Nanobody mutations at the KdsC interface

The target is KdsC, a 3-deoxy-D-manno-octulosonate 8-phosphate phosphatase from Planctomycetota. The site is a largely helical surface with adjoining loops, where hydrophobic side chains and exposed backbone lie among acidic and basic residues. The binder is a 117-residue nanobody, numbered sequentially rather than by an antibody scheme.

Target sequence: MTHPAAEQVRLLCLDVDGVLTDGAIRIDDHGIETKAFHVRDGAGIRMWMRLGYRVAIITGRSGNAVMHRARELGIPYVIQGSKSKLDAFRDVLATCDLTASQAAMIGDDLPDLGIMRLCGYPIAVADAVLEVREAAEYVTMRIGGKGAVREAIEHLLRAREEWDDALALYA

Starting nanobody: QVQLQESGGGLVEAGGSLRLSCLGSGLISSFRLVGWFRQAPGKEREFVASIVSSNDYTNYADSVKGRFTISRDNAKNTVYLQMSSLKPEDTAVYYCAGFRRGGRAVWGQGTQVTVSS

Here is the predicted structure of the unmutated complex.
Amino acid sequence: MTHPAAEQVRLLCLDVDGVLTDGAIRIDDHGIETKAFHVRDGAGIRMWMRLGYRVAIITGRSGNAVMHRARELGIPYVIQGSKSKLDAFRDVLATCDLTASQAAMIGDDLPDLGIMRLCGYPIAVADAVLEVREAAEYVTMRIGGKGAVREAIEHLLRAREEWDDALALYA
Amino acid sequence: QVQLQESGGGLVEAGGSLRLSCLGSGLISSFRLVGWFRQAPGKEREFVASIVSSNDYTNYADSVKGRFTISRDNAKNTVYLQMSSLKPEDTAVYYCAGFRRGGRAVWGQGTQVTVSS
């Protein structure tokens, strides 16, 4: 069984804080910021890319932790510190030669609404703010930083009958 | 019903190069994605590289980045895996696979690559 909007998705756009993480900002006395990422989210992202699809990170914050995680996972499109997430999204679409209808966005908070209203498949994490959950085509059962991104990827792959292809990657 | 056949495997010294070929019995471009995988004795099959048929977008396992290149030649109906700077750890049976959305993956029979010290 396939979902028409899910079938068109080629690019998964991700917020970091509250999506890849639980939203906590951890800064020590030296100004060094740390983030906790979930291993299953990473495995899901690798799975998505190995099936030939793209991932972009779009975040309003700047920091080295995100760059280290993106490099570790092989994520090529990382936009940090953007004052307009929607403008960053349009730039990623142009770089990928894709339309907004071919993108999914996983968001948690109001700055994500612009992308979510424009993209083909808006997704909210379980602990997203009400307005973001209301804008979503799919709301995860897991919260940000606790496997929500992995759940969203599995949902997309199942909705387009590609979950068996994903399993074949791991024999 | 496209079938896939690997060739180009063999014995090579560490640091050497090989090019594997994946030939389709029908149009290999009919797959959305073609990938290379490998399986060493006693280990699980692992992803090596993939290429998207519509735009040549590629992905690589971390262990082979910078050493292996996946490419395709539609005129020859073939997807290649160029392997360089080979290590004993690359010893495995290499498989190509074709993927279609909503269909079963099609696997080749595999070709042995052995890298000696």
């Amino acid at each position: 069984m396939t979902h028409p909007a899910a079938e068109q998705v080629r690019l998964l756009c991700l917020d970091v804080d509250g999506v890849l993480t639980d939203g906590a900002i951890r800064i020590d006395d030296h100004g060094i910021e740390t983030k906790a990422f979930h291993v299953r989210d990473g495995a899901g992202i690798r799975m998505w890319m190995r099936l030939g699809y793209r991932v972009a990170i779009i975040t309003g914050r700047s920091g080295n932790a995100v760059m280290h995680r993106a490099r570790e996972l092989g994520i090529p499109y990382v936009i940090q510190g953007s004052k307009s997430k929607l403008d960053a999204f349009r730039d990623v679409l142009a770089t990928c030669d894709l339309t907004a209808s071919q993108a999914a966005m996983i968001g948690d908070d109001l700055p994500d609404l612009g992308i979510m209203r424009l993209c083909g498949y808006p997704i909210a994490v379980a602990d997203a703010v009400l307005e973001v959950r209301e804008a979503a085509e799919y709301v995860t059962m897991r919260i940000g930083g606790k496997g929500a991104v992995r759940e969203a990827i599995e949902h997309l792959l199942r909705a387009r009958e590609e979950w068996d292809d994903a399993l074949a990657l791991y024999a | 019903q496209v079938q896939l056949q690997e060739s180009g495997g063999g014995l090579v010294e560490a640091g050497g190069s090989l090019r594997l070929s994946c030939l389709g019995s029908g149009l290999i471009s009919s797959f959305r994605l073609v990938g290379w995988f490998r399986q060493a004795p006693g280990k699980e099959r692992e992803f090596v590289a993939s290429i998207v048929s519509s735009n040549d977008y590629t992905n690589y396992a971390d262990s082979v980045k910078g050493r292996f290149t996946i490419s395709r030649d539609n005129a020859k109906n073939t997807v290649y895996l160029q392997m360089s700077s080979l290590k004993p750890e690359d010893t495995a049976v290499y498989y190509c696979a074709g993927f279609r959305r909503g269909g079963r993956a099609v696997w080749g029979q595999g070709t042995q690559v052995t890298v000696s010290s």

All structures and binding effects here are computed estimates, and none has been tested experimentally.

In the starting model, the nanobody's CDR1 and CDR2 cover target residues M49 to R54, while CDR3 reaches target E7 and the stretch from R160 to D165. The framework joins in, with F37, R45 and F47 resting against target L169, A171 and R50, respectively. Each candidate is made from, and compared with, the best design so far, which I call the reference. Mutations are always in the nanobody.

Candidate 1. Y57F + F99S + R101P seems, in the prediction, to hurt binding badly. In the reference, Y57 in CDR2 lies against target G52 and R54, and F99 in CDR3 against target D165. Nearby, R101 forms a salt bridge with target E162 and a hydrogen bond to the backbone of target E7. The variant cannot be placed reliably, so its contacts are unknown. Proline removes a charge and constrains the loop, while serine gives up a broad packing surface, but the blame cannot be divided among the mutations.

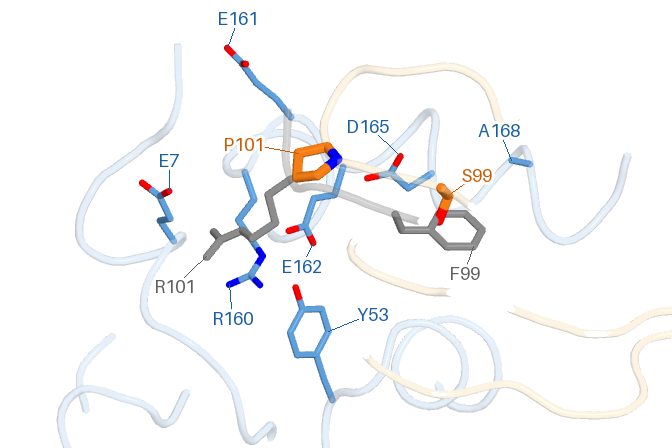
R101P and F99S near target E7, R160, E162 and D165, with old side chains in gray, new ones in orange and target residues in blue. Here and below, any dashes link polar atoms that lie close in one sampled model; the text counts only contacts that most of the models share.

Candidate 2. Between the reference and N59V + G103S, the better predicted binder is the variant. In CDR2, valine keeps the packing against target M49 but gives up asparagine's hydrogen bond to that residue's backbone. Position 103 in CDR3 only grazes target D165 either way. In the framework, R45 gains a hydrogen bond to the backbone of target A168, and D62 loses its salt bridge to target R46. A nonpolar neighbor may suit the methionine, though neither mutation is tested alone. Both carry forward.

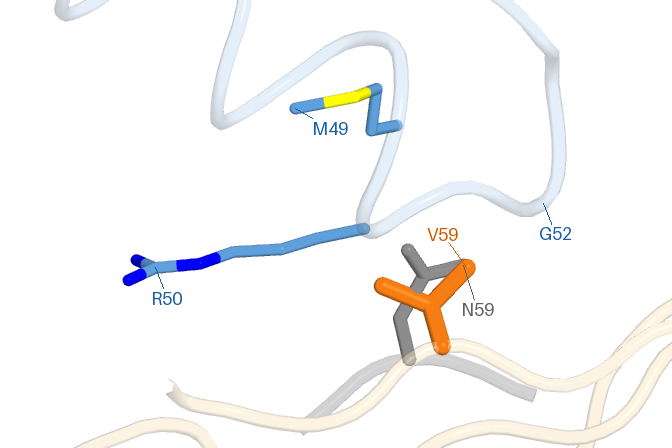
N59V beside target M49, R50 and G52.

Candidate 3. It would seem that S50W + G102R leaves predicted affinity far lower. The nanobody's S50, in CDR2, hydrogen-bonds to the backbone of target R50, and G102 in CDR3 pairs backbone to backbone with target E161. No dependable complex emerges for the variant. Both original residues are small and sit close to the target's main chain, so crowding is a reasonable guess. The reference stays.

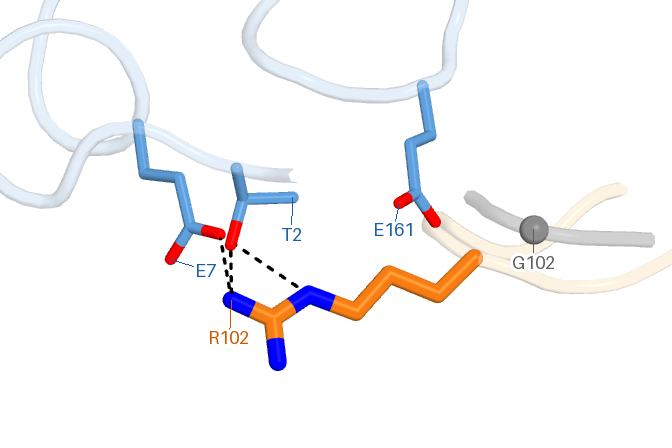
G102R with target T2, E7 and E161.

Candidate 4. Modeling suggests that R32H + Y57F greatly loosens binding, leaving no well-defined pose. R32 in CDR1 normally hydrogen-bonds to target Y53 and the backbone of target L51, lies against that tyrosine, and forms a salt bridge with target E162. Histidine is shorter and mostly neutral, so it probably cannot do the same work. Y57F, which removes a hydroxyl from the ring beside target R54, may contribute too. Neither is kept.

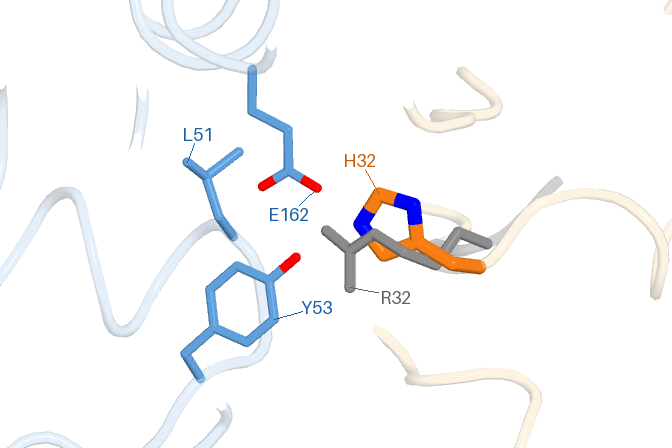
R32H with target L51, Y53 and E162.

Candidate 5. V59Y + A105T is predicted to help binding. Tyrosine keeps the contact with target M49, extends it to target R50, and hydrogen-bonds to the backbone of target L73. Position 105 in CDR3 just brushes target D165 and A168 before and after, and framework R45 loses its recently gained hydrogen bond. The contacts point to tyrosine's larger surface and polar tip as the likelier cause, without isolating it. This variant becomes the reference.

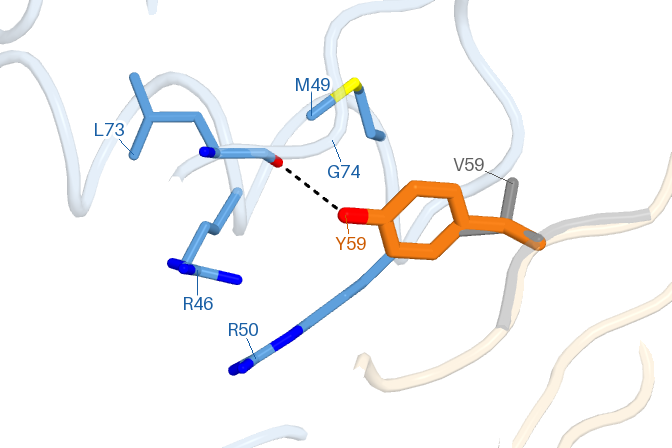
V59Y among target R46, M49, R50, L73 and G74.

Candidate 6. Of the reference and Y59F + F99G + R104G, the reference is by far the better predicted binder. Phenylalanine lacks the hydroxyl that presumably bonds to target L73, and glycine at 99 removes the ring covering target D165. R104 has no lasting target contact, but the added glycines could make CDR3 floppier. These are inferences from the old structure, since the variant's placement is uncertain.

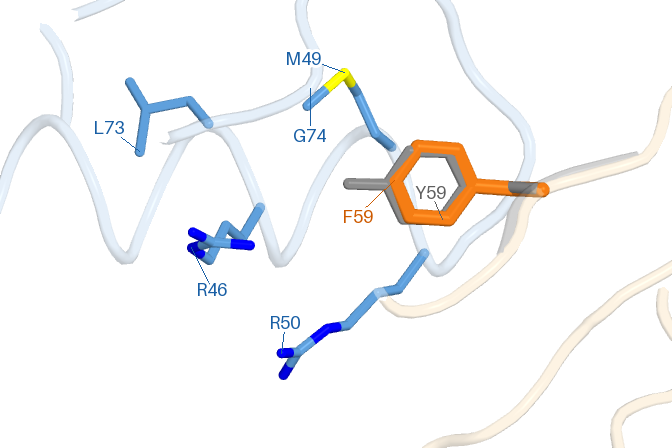
Y59F overlaid on the reference pose, near target M49, R50 and L73.

Candidate 7. R32L + F99R + T105V appears to leave computed affinity much lower, with no trustworthy pose. Leucine cannot reproduce arginine's polar bonds to target L51, Y53 and E162. Arginine at 99 might look like a natural partner for target D165, but any such attraction fails to rescue this combination. T105 has little contact to lose. The reference is unchanged.

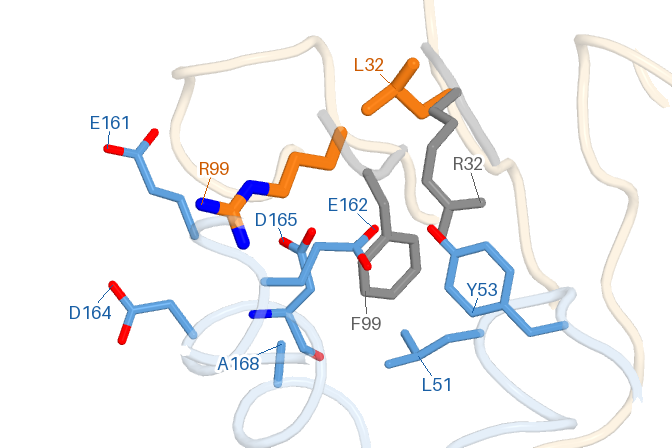
R32L and F99R overlaid on the reference pose, with target L51, Y53, E162 and D165.

Candidate 8. The modeled complex suggests that N55T + D56G makes little difference to binding. In CDR2, N55 only skims target R54, T55 has no persistent contact, and position 56 has none with either residue. This part of the loop seems peripheral, which would explain its tolerance. The pair is not adopted.

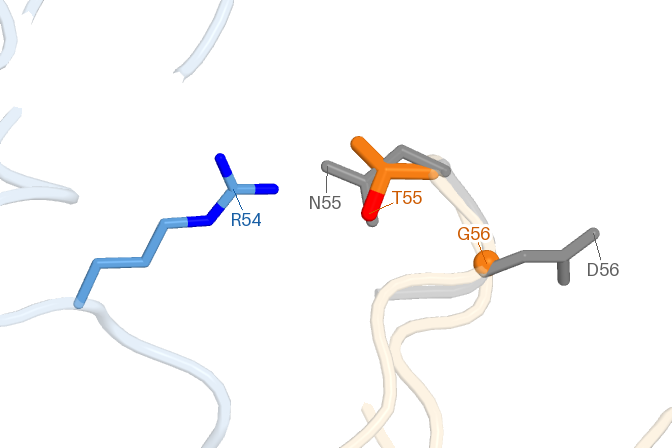
N55T and D56G with target R54.

Candidate 9. L33I + Y57F is predicted to hurt binding severely. In CDR1, isoleucine keeps leucine's contact with target L51 and adds target L169, while F57 holds target R54 but leaves target G52. The effects spread: Y59 trades target M49 for R46, F99 picks up target A168 and L169, F37 loses target L169, and S50 loses its bond to the backbone of target R50. Perhaps these conservative-looking changes disturb how CDR2 and the framework sit, at a cost the new contacts do not repay. Both are dropped.

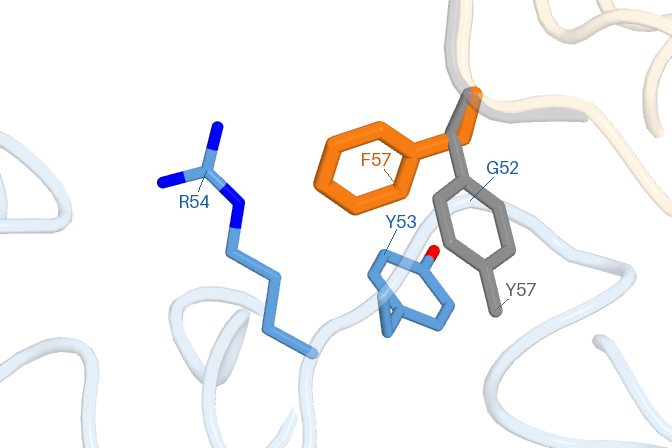
Y57F near target G52, Y53 and R54, with the reference overlaid on the variant's pose.

Candidate 10. Comparing R32M + V52I + Y59W with the reference, predicted binding strongly favors the reference. Methionine retains much of arginine's length but has no charge to offer target E162. Isoleucine adds bulk where the nanobody's V52, in CDR2, meets target G52, and tryptophan changes the shape and donor position of the ring reaching toward target L73. Any of these could matter, and there is no credible new pose to help separate them.

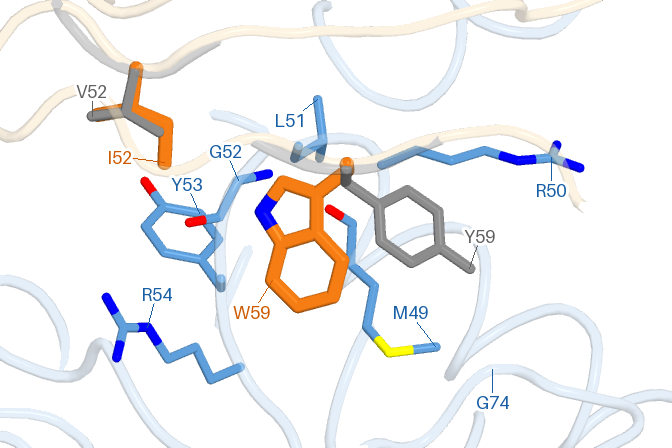
Y59W and V52I overlaid on the reference pose, along target M49 to R54 and G74.

Candidate 11. It would seem that F99P + R100S leaves expected affinity far lower. F99 rests on target D165, which R100 only just reaches, and the variant has no convincing placement. Proline removes the ring and restricts the CDR3 backbone, while serine removes a positive charge near an acidic patch. Lost packing at 99 would fit the earlier serine, glycine and arginine variants, though each carries other mutations. The reference stands.

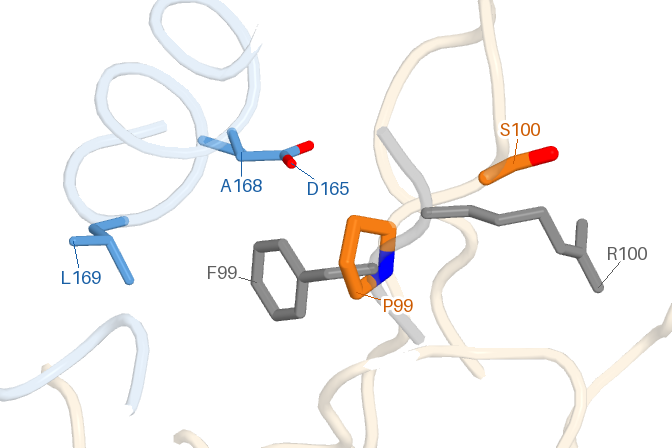
F99P and R100S overlaid on the reference pose, beside target D165, A168 and L169.

Candidate 12. The modeled complex suggests that S53L + D56G + Y57L tightens binding. Leucine at 57 still lies against target R54 but no longer meets target G52, and nanobody positions 53 and 56 make no sustained contact before or after. The contacts do not explain the gain. They do suggest that losing the hydroxyl or the target G52 contact is not enough to explain the Y57F results. All three CDR2 mutations enter the reference.

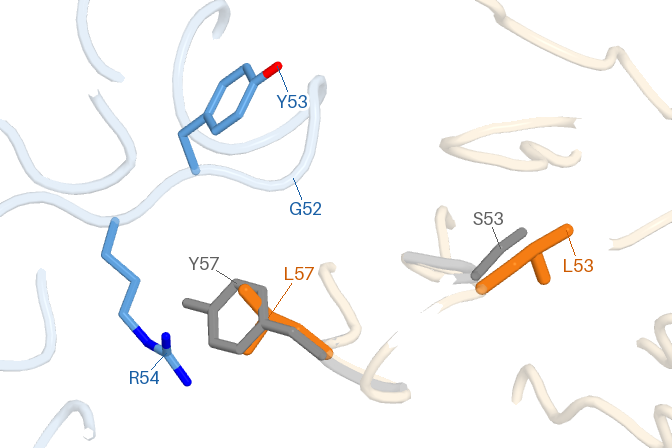
Y57L and S53L with target G52, Y53 and R54.

Candidate 13. R32Y + V52I seems to do great harm to predicted binding, and the model cannot settle on a pose. Tyrosine can hydrogen-bond, but it cannot replace arginine's salt bridge to target E162. Isoleucine may also crowd target G52, although both candidates containing it also lose R32, so its own effect is unknown. Neither mutation is retained.

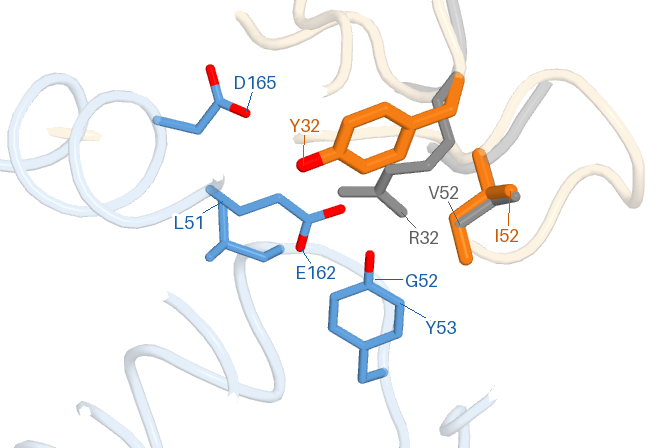
R32Y and V52I with target L51, G52, Y53 and E162.

Candidate 14. Between the reference and R32K + Y59A + R101K, the much better predicted binder is the reference. The pose shifts, with K32 keeping the bonds to target Y53 and E162 but losing the tyrosine packing and the bond to the backbone of target L51. A59 scarcely reaches target M49 and R50 and has no bond to target L73. In the current reference, R101 forms salt bridges with target E7 and E162, hydrogen-bonds to target Y53 and the E7 backbone, and lies against target R160 and E162. K101 retains only the salt bridge to target E7. Charge alone may not substitute for arginine's flat, donor-rich head, though Y59A could account for much of the loss.

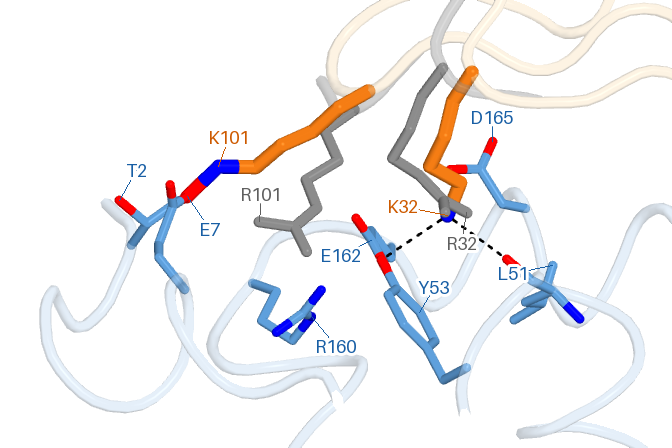
R101K and R32K with target E7, L51, Y53, R160 and E162.

Candidate 15. S50K + Y59R appears to leave modeled affinity far lower. It replaces the residues bonding to the backbone of target R50 and L73 with long, positive side chains, close to target R46 and R50. Repulsion and crowding are both plausible, but the new complex is too uncertain to show either. The reference remains.

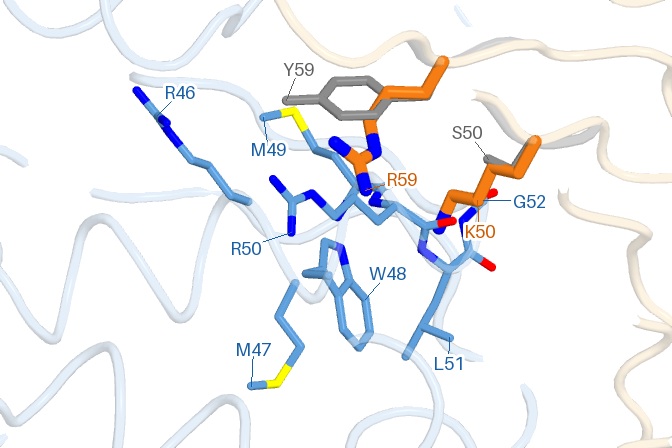
Y59R and S50K overlaid on the reference pose, along target R46 to G52.

Candidate 16. Modeling suggests that L33H + S103Q + T105H sharply loosens binding, with no reliable pose. Histidine puts a polar ring where L33 makes a hydrophobic contact with target L51. S103 and T105 sit at the fringe near target D165, so L33H is the likelier culprit, although larger residues there might also interfere. These mutations are discarded.

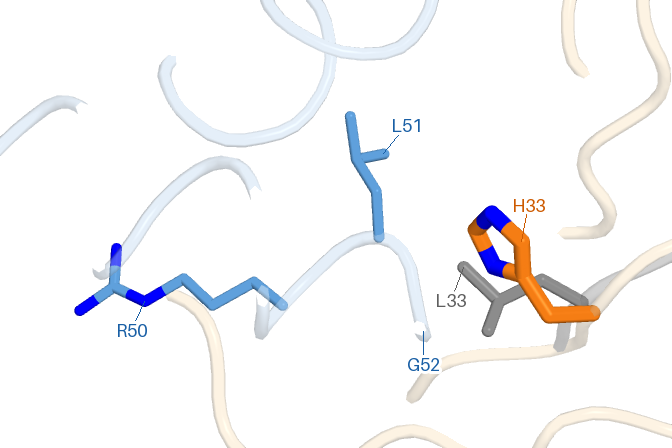
L33H overlaid on the reference pose, beside target R50, L51 and G52.

The best design overall is candidate 12, which differs from the start by S53L + D56G + Y57L + N59Y + G103S + A105T. It is predicted to bind far better than the starting nanobody, and its interface is modeled with confidence.

Final nanobody: QVQLQESGGGLVEAGGSLRLSCLGSGLISSFRLVGWFRQAPGKEREFVASIVLSNGLTYYADSVKGRFTISRDNAKNTVYLQMSSLKPEDTAVYYCAGFRRGSRTVWGQGTQVTVSS

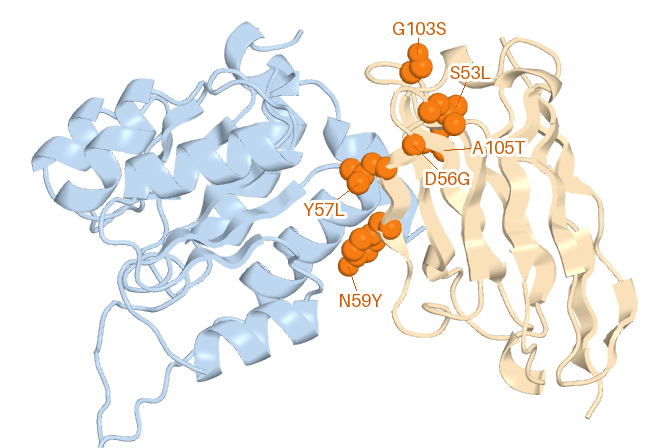
The whole final complex, with the target in pale blue, the nanobody in pale orange and side chains that differ from the start as orange spheres.

So what does KdsC want from a binder? Bearing in mind that no mutation is tested alone, the predictions favor arginines at nanobody positions 32 and 101, where they combine charge, hydrogen bonding and packing around target Y53 and E162. They favor tyrosine at 59, covering target M49 and R50 while reaching the backbone of target L73. Hydrophobic support comes from the nanobody's L33, V52, L57 and F99, backed by framework F37 and F47, and small residues seem to suit positions 50 and 102, close to the target's backbone.

The predictions leave room for variation at nanobody positions 53, 55 and 56, and for modest changes at 103 and 105. They disfavor combinations that replace either key arginine, even with lysine, remove the ring at 99, alter L33, include Y57F, or put bulky or positive side chains at 50 and 102.